User: The target is the protein ApaG, or possibly one domain of it: MATQITDGVKVSVETVYQPEYSNPENEHFMFAYRITIENLGDYSVQLLRRHWHIFDSNGTHREVEGEGVVGQQPIIEPGEQHEYVSGCNLKSDMGTMGGTYQMLREFDGSLFEVNIPKFDLIAPHRLN
The starting binder is a nanobody: QVQLQESGGGLVQPGGSLRLSCAASGFTVSSASMSWVRQAPGEGREWVSVIWANGDLKYYVDSVKGRFTIARDNVKNTLYLLMDSLKSDDTAVYYCAKAKDTGDPWSPEYWGQGTQVTVSS

The predicted pose of the binder on its target:
Amino acid sequence: MATQITDGVKVSVETVYQPEYSNPENEHFMFAYRITIENLGDYSVQLLRRHWHIFDSNGTHREVEGEGVVGQQPIIEPGEQHEYVSGCNLKSDMGTMGGTYQMLREFDGSLFEVNIPKFDLIAPHRLN
Amino acid sequence: QVQLQESGGGLVQPGGSLRLSCAASGFTVSSASMSWVRQAPGEGREWVSVIWANGDLKYYVDSVKGRFTIARDNVKNTLYLLMDSLKSDDTAVYYCAKAKDTGDPWSPEYWGQGTQVTVSS
Repeated sequence: MATQITDGVKVSVETVYQPEYSNPENEHFMFAYRITIENLGDYSVQLLRRHWHIFDSNGTHREVEGEGVVGQQPIIEPGEQHEYVSGCNLKSDMGTMGGTYQMLREFDGSLFEVNIPKFDLIAPHRLN
Repeated sequence: QVQLQESGGGLVQPGGSLRLSCAASGFTVSSASMSWVRQAPGEGREWVSVIWANGDLKYYVDSVKGRFTIARDNVKNTLYLLMDSLKSDDTAVYYCAKAKDTGDPWSPEYWGQGTQVTVSS
């Protein structure tokens, strides 16, 4: 589990390899990740956009960006959290993900970026 | 050229079932991450279900879990949404979408024109 705090917003990430949705013989490795976003500040924030950097150990890099997370732009009240699960594929059995969220501060309408801590995507047979 | 055409919508009573189809051309459905997104009048878009490329990992919004099934037929190059136990809250236009990146079904690049599902007694 990886954790990082940016401007009072805490982001935590857990990952799980998905063998039933993977095909190593065909260079297809699927991972699920669970993200928890906690507002430690005094004002509501809204998640507007996500920006991912995905590094595959085969040497390639992918960027993914878009509105919201899992089809939502959650508003997170002070002291509350938002949790979601999504997936990412690699062509090798090892890589990393990291990135940012674009957030909106309710009280003044300003935008700010929140870091997503870099985390590893590792298939269990690689660890053995 | 990528094209998506939905069909199978209609009027159904609560508790009924429908199968939506999304015929695709210009790409292979098994190699794309795809989704069903619905929009009721005056509402925002809601991602109902998602299927990731090449491995068939799936997502369902909580309100449809256990009632809806996303599936694809690679021979017919078609994406389906099997809807059971329909409720009035399921009334919406349902859109089929193809994602820009195969690893991220949440950023659609191509959309169909939609098919209306109406659940009323």
Where on the target does it sit?

Model: The site is mostly beta strands, with some loops. It offers packing surfaces such as target Y21, M30, V64 and V70, exposed backbone at G87, and positive charges at R50 and R62. The nanobody meets it mainly through CDR2 and CDR3. Numbering runs sequentially along each chain, without an antibody scheme. All structures and binding effects here are computed predictions, and none is measured.

User: How does binding shift, if at all, with the D56A swap in the binder?

Model: It is predicted to shift downward. Binder D56, in CDR2, only grazes target Y21, and the alanine variant has no reliable pose. So faint a contact doesn't explain the loss. The starting sequence remains the working design.

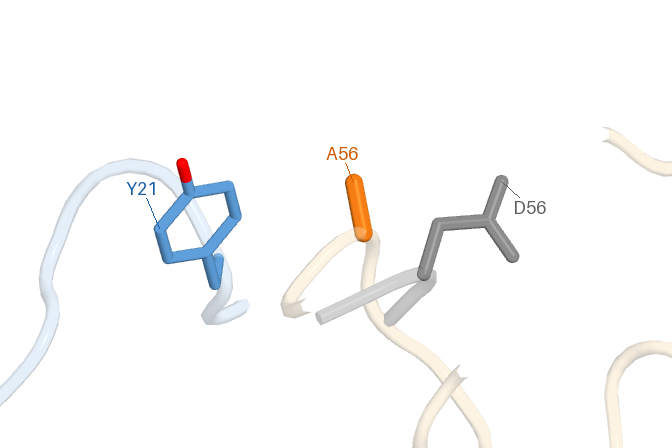
D56A near target Y21, with the old side chain gray, the new one orange and target residues blue. These views use one predicted model apiece and draw its polar contacts as dashes; the discussion ignores those that don't recur across predictions.

User: Is binding better after D104E, or not?

Model: No, it's predicted to be worse. Binder D104, in CDR3, forms a salt bridge with target R50 and rests against V64. Glutamate keeps the charge but adds a methylene, and the variant can't be placed with confidence. That suggests reach matters here even when the charge is preserved.

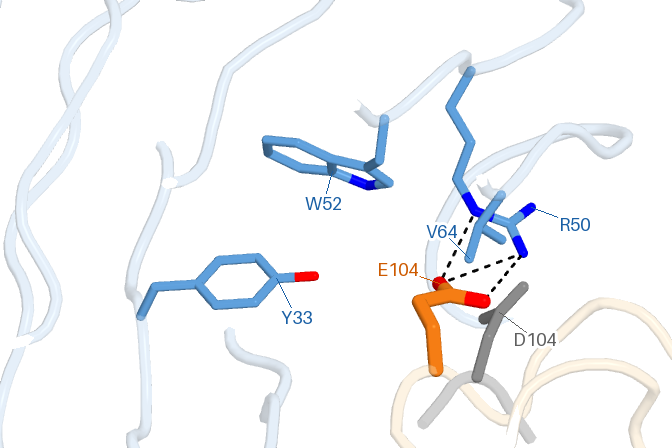
D104E with target Y33, R50, W52 and V64.

User: Suppose G55S were introduced. What would happen to binding?

Model: It would be expected to improve. Binder G55, in CDR2, merely brushes target Y21 and H28, whereas serine makes a hydrogen bond to the Y21 backbone. A small polar residue seems to give the loop an extra anchor while needing little room. G55S enters the working design.

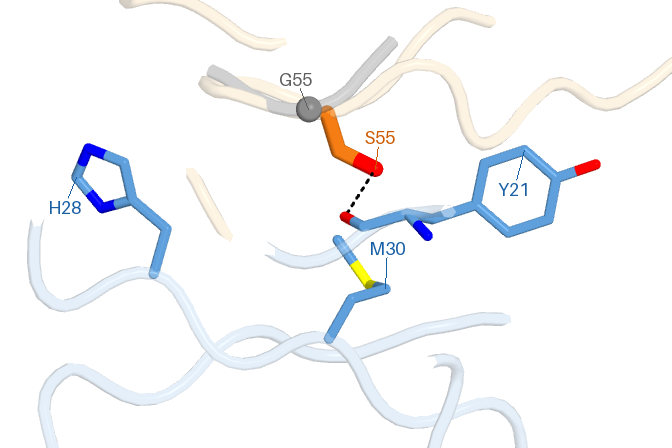
G55S with target Y21, H28 and M30.

User: Which way does binding move with D101W?

Model: Sharply downward, in the prediction. In the working design, D101 of CDR3 has a salt bridge to target R62 and lies against V64. With tryptophan, no dependable pose emerges. The swap removes a negative charge and adds a large ring, and either could be responsible.

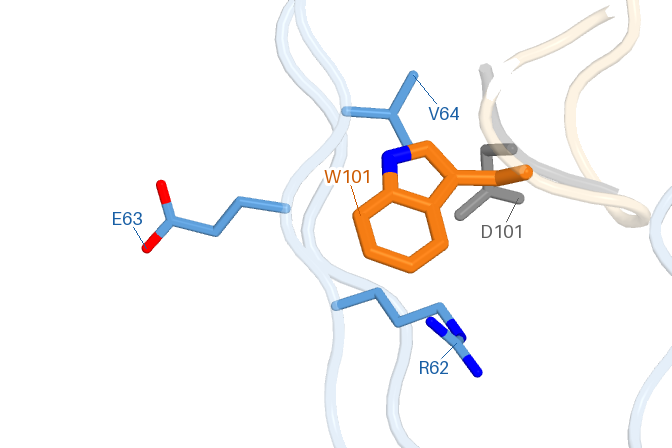
D101W with target R62, E63 and V64.

User: Does a trial of D104F give better binding, or not?

Model: No, modelled binding is far worse. Phenylalanine can't reproduce the salt bridge from binder D104 to target R50, and the variant's placement is uncertain. Although the aspartate also touches the nonpolar target V64, a bulky hydrophobic ring is apparently a poor substitute.

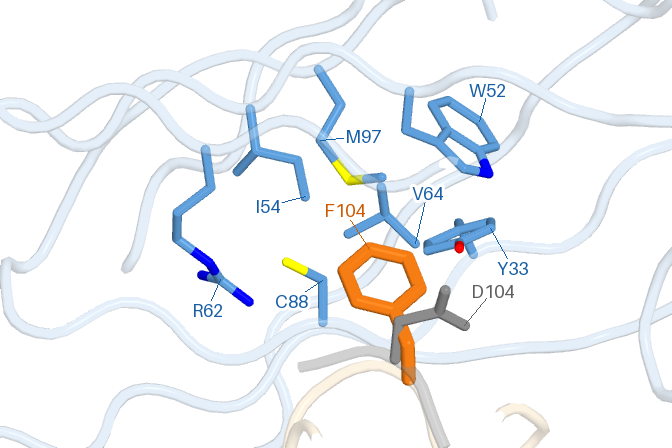
D104F with target Y33, W52, I54, R62, V64, C88 and M97.

User: What would happen if the binder carried L57I?

Model: Its predicted binding would weaken greatly. Binder L57, in CDR2, nestles against target Y21 and M30, while the isoleucine variant lacks a trustworthy pose. The two side chains are the same size, but isoleucine branches closer to the backbone, which may spoil the fit or disturb the loop.

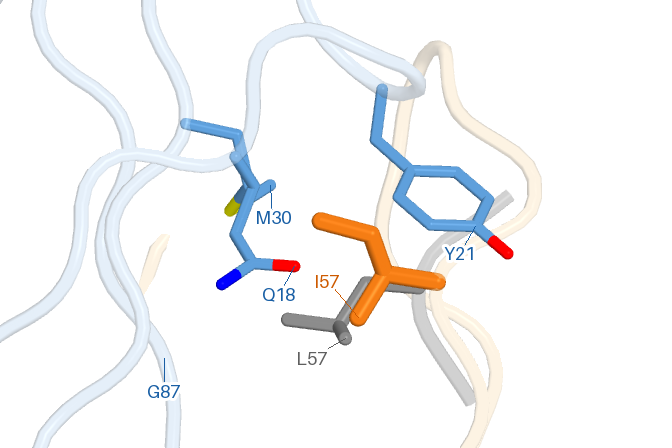
L57I with target Q18, Y21, M30 and G87.

User: Can you tell me how binding shifts with D56P?

Model: The computed shift is downward. Binder D56 now sits against target Y21, and proline does too, so the contacts don't account for it. Since alanine also loses ground, aspartate may help through its polarity or the loop shape it supports. D56 stays.

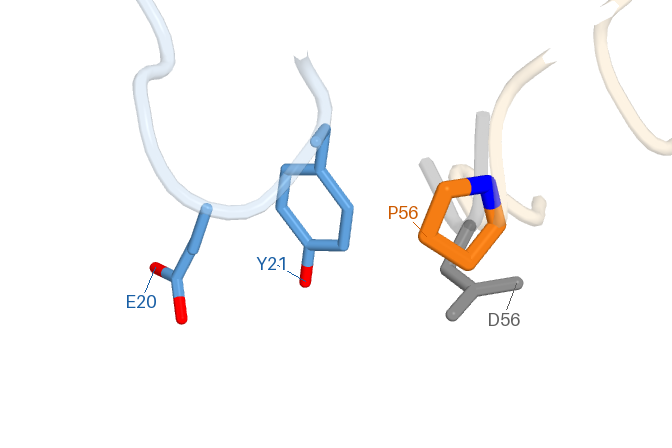
D56P with target E20 and Y21.

User: Is binding better with the binder's W52Y swap?

Model: No, it's predicted to be much worse. Binder W52, in CDR2, lies across target M30, S86 and G87 and forms a hydrogen bond to the G87 backbone. The tyrosine variant yields no convincing pose. Tyrosine is also aromatic and can donate a hydrogen bond, but it probably can't cover the same surface while placing its donor where tryptophan does.

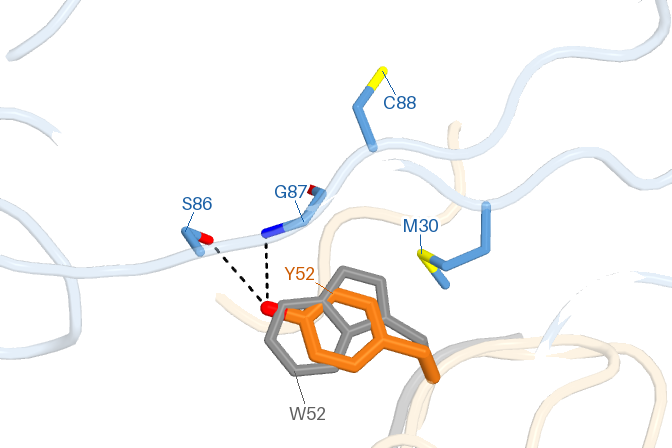
Binder W52Y with target M30, S86, G87 and C88.

User: Suppose the swap is G103V. What happens then?

Model: Binding is expected to strengthen. Binder G103, in CDR3, only skims target R62, G87, C88 and N89. Valine presses against target I54 and C88, plausibly filling nonpolar space that glycine leaves empty. Binder D101 loses its packing against target V64, but the gain seems to outweigh that. G103V joins G55S in the working design.

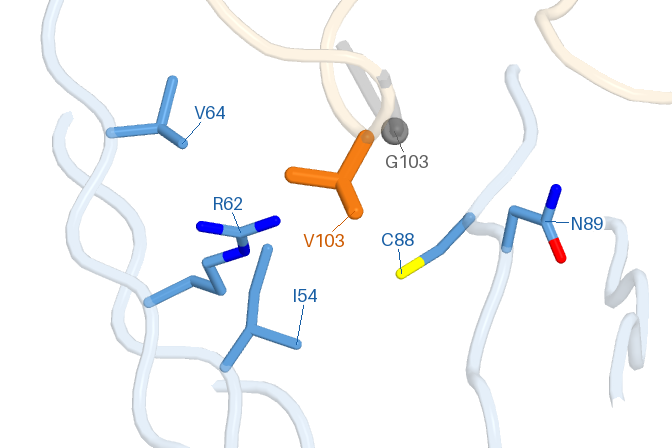
G103V with target I54, R62, V64, C88 and N89.

User: How does L57F shift binding, if it does?

Model: Upward, by prediction. Phenylalanine keeps the leucine's contacts with target Y21 and M30 and extends to Q18 and A32. Elsewhere, binder D101 regains its contact with target V64. Taken with the isoleucine trial, this suggests that being hydrophobic isn't enough here, and that a longer, flatter side chain suits the patch. L57F is carried forward.

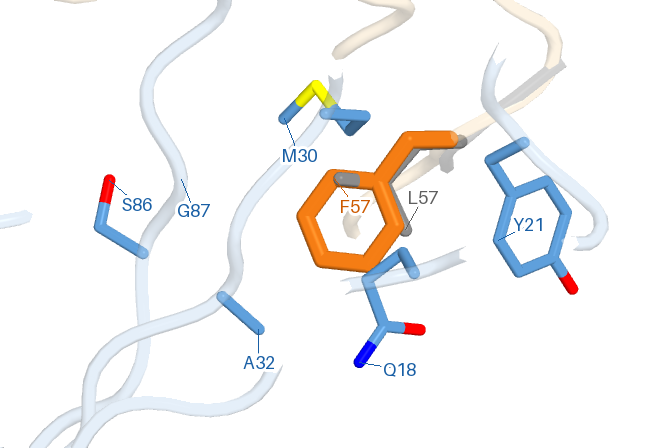
L57F with target Q18, Y21, M30, A32, S86 and G87.

User: After D104N, is binding better or not?

Model: It's computed to be far worse. Asparagine is nearly the shape of aspartate and still leans on target V64, but the salt bridge to target R50 becomes a hydrogen bond. Binder D101 also slips off target V64. With glutamate and phenylalanine both faring worse too, position 104 appears to need a negative charge on a short side chain.

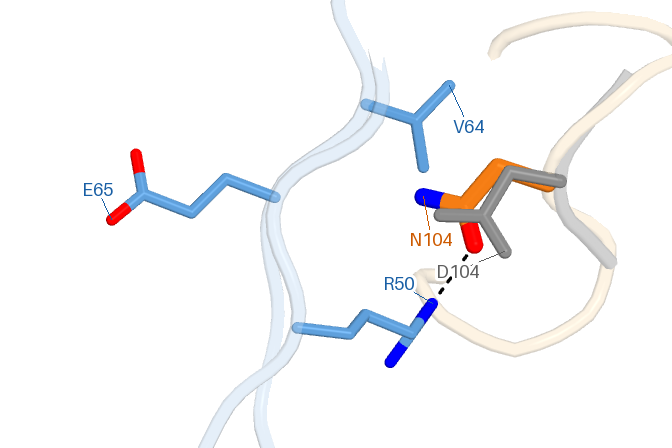
D104N with target R50, V64 and E65.

User: If T102I were introduced, what would binding do?

Model: It would be expected to change little. Binder T102, in CDR3, makes only glancing contact with target R62 and N89, and isoleucine does the same. The added nonpolar surface seems to find nothing to pack against, and the working design keeps threonine.

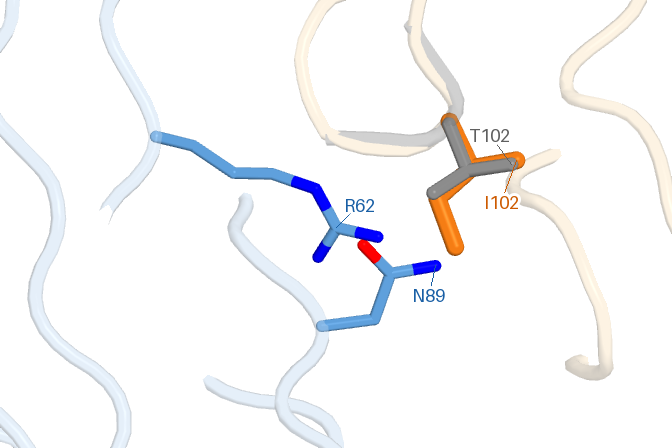
T102I with target R62 and N89.

User: Does binding shift when S55G restores the glycine?

Model: It shifts downward in the model. The hydrogen bond from binder S55 to the target Y21 backbone disappears, and glycine hardly reaches target H28. This agrees with the G55S trial and suggests the bond still helps alongside binder F57 and V103. Serine stays.

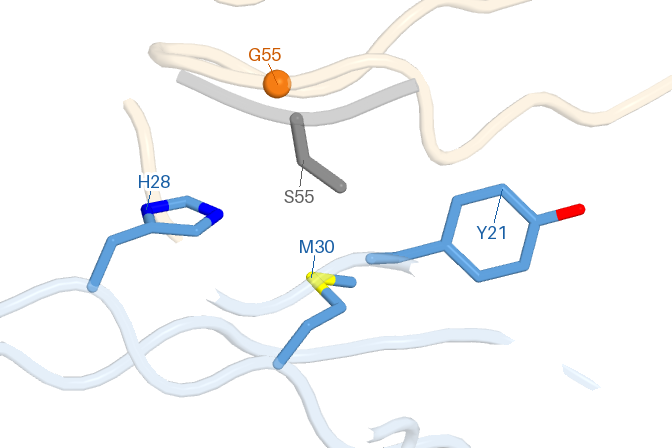
S55G with target Y21, H28 and M30.

User: Is binding any better after S107D?

Model: Yes, it's predicted to be better. Binder S107, in CDR3, has a hydrogen bond to target R50, and aspartate turns this into a salt bridge. The arginine now pairs with both binder D104 and D107, and the added charge attraction probably explains the gain. S107D goes into the working design.

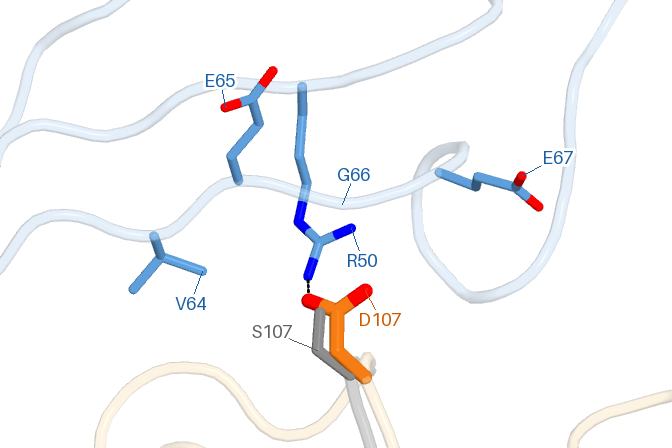
S107D with target R50, V64, E65, G66 and E67.

User: Suppose T102I were made again, now with D107 present. What would happen?

Model: Modelled binding would weaken. Binder T102 grazes target R62, and isoleucine just grazes R62 and N89, so little changes locally. However, binder D107 loses its salt bridge to target R50, perhaps because CDR3 adjusts. A swap that is neutral in one design can carry a cost in another, and T102 is kept.

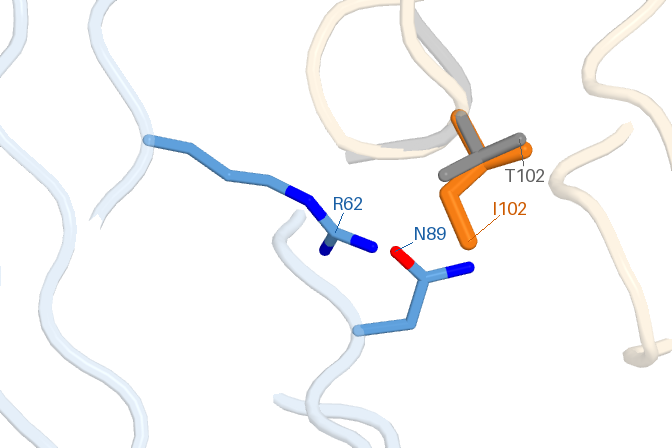
T102I beside target R62 and N89.

User: What shift in binding comes with W52N in the binder?

Model: A steep predicted drop. The tryptophan's packing against target M30, S86 and G87 is gone, along with its hydrogen bond to the G87 backbone. The nanobody takes a different pose, in which asparagine scarcely meets target H28. Together with the tyrosine trial, this suggests the large ring helps set the binder's orientation.

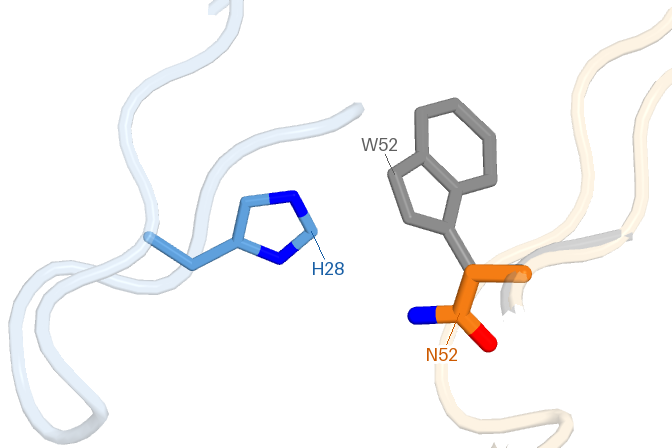
Binder W52N near target H28, with the old binder laid onto the new pose.

User: Which design comes out best overall?

Model: The one carrying G55S+L57F+G103V+S107D. It is predicted to bind far better than the start, and its interface is modelled with confidence. Its sequence is: QVQLQESGGGLVQPGGSLRLSCAASGFTVSSASMSWVRQAPGEGREWVSVIWANSDFKYYVDSVKGRFTIARDNVKNTLYLLMDSLKSDDTAVYYCAKAKDTVDPWDPEYWGQGTQVTVSS

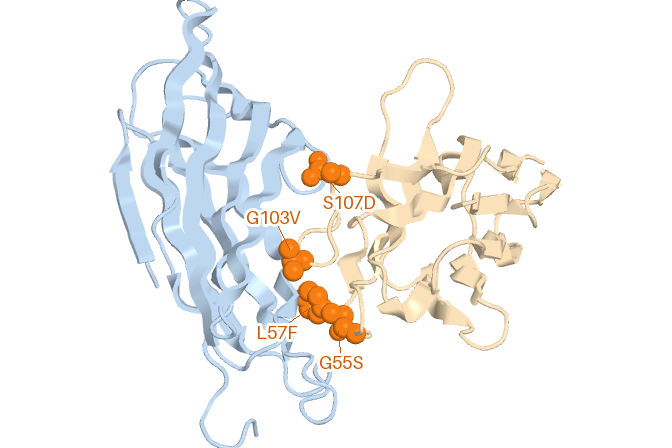
The final complex, with the target pale blue, the binder pale orange and side chains that differ from the start as orange spheres.

User: So what does this target want from a binder?

Model: In CDR2, the predictions favor aromatic packing supported by hydrogen bonds to the target's backbone. That means tryptophan at 52 over target M30, S86 and G87, phenylalanine at 57 across target Q18, Y21, M30 and A32, and serine at 55 bonded to the Y21 backbone. Aspartate is preferred at 56, though the reason is unclear.

In CDR3, they favor short acidic side chains facing the target's arginines, with binder D101 at R62 and binder D104 and D107 at R50. Valine at 103 adds compact nonpolar packing, against target I54 and R62 in the final design. Binder W106 also rests on target V70 and hydrogen bonds to S86, although no trial tests it.

The predictions argue against shrinking binder W52, removing the charge at 101 or 104, and putting isoleucine at 102 once D107 is present. They also disfavor the conservative-looking L57I and D104E, so this site appears to select for shape and reach as well as chemical class.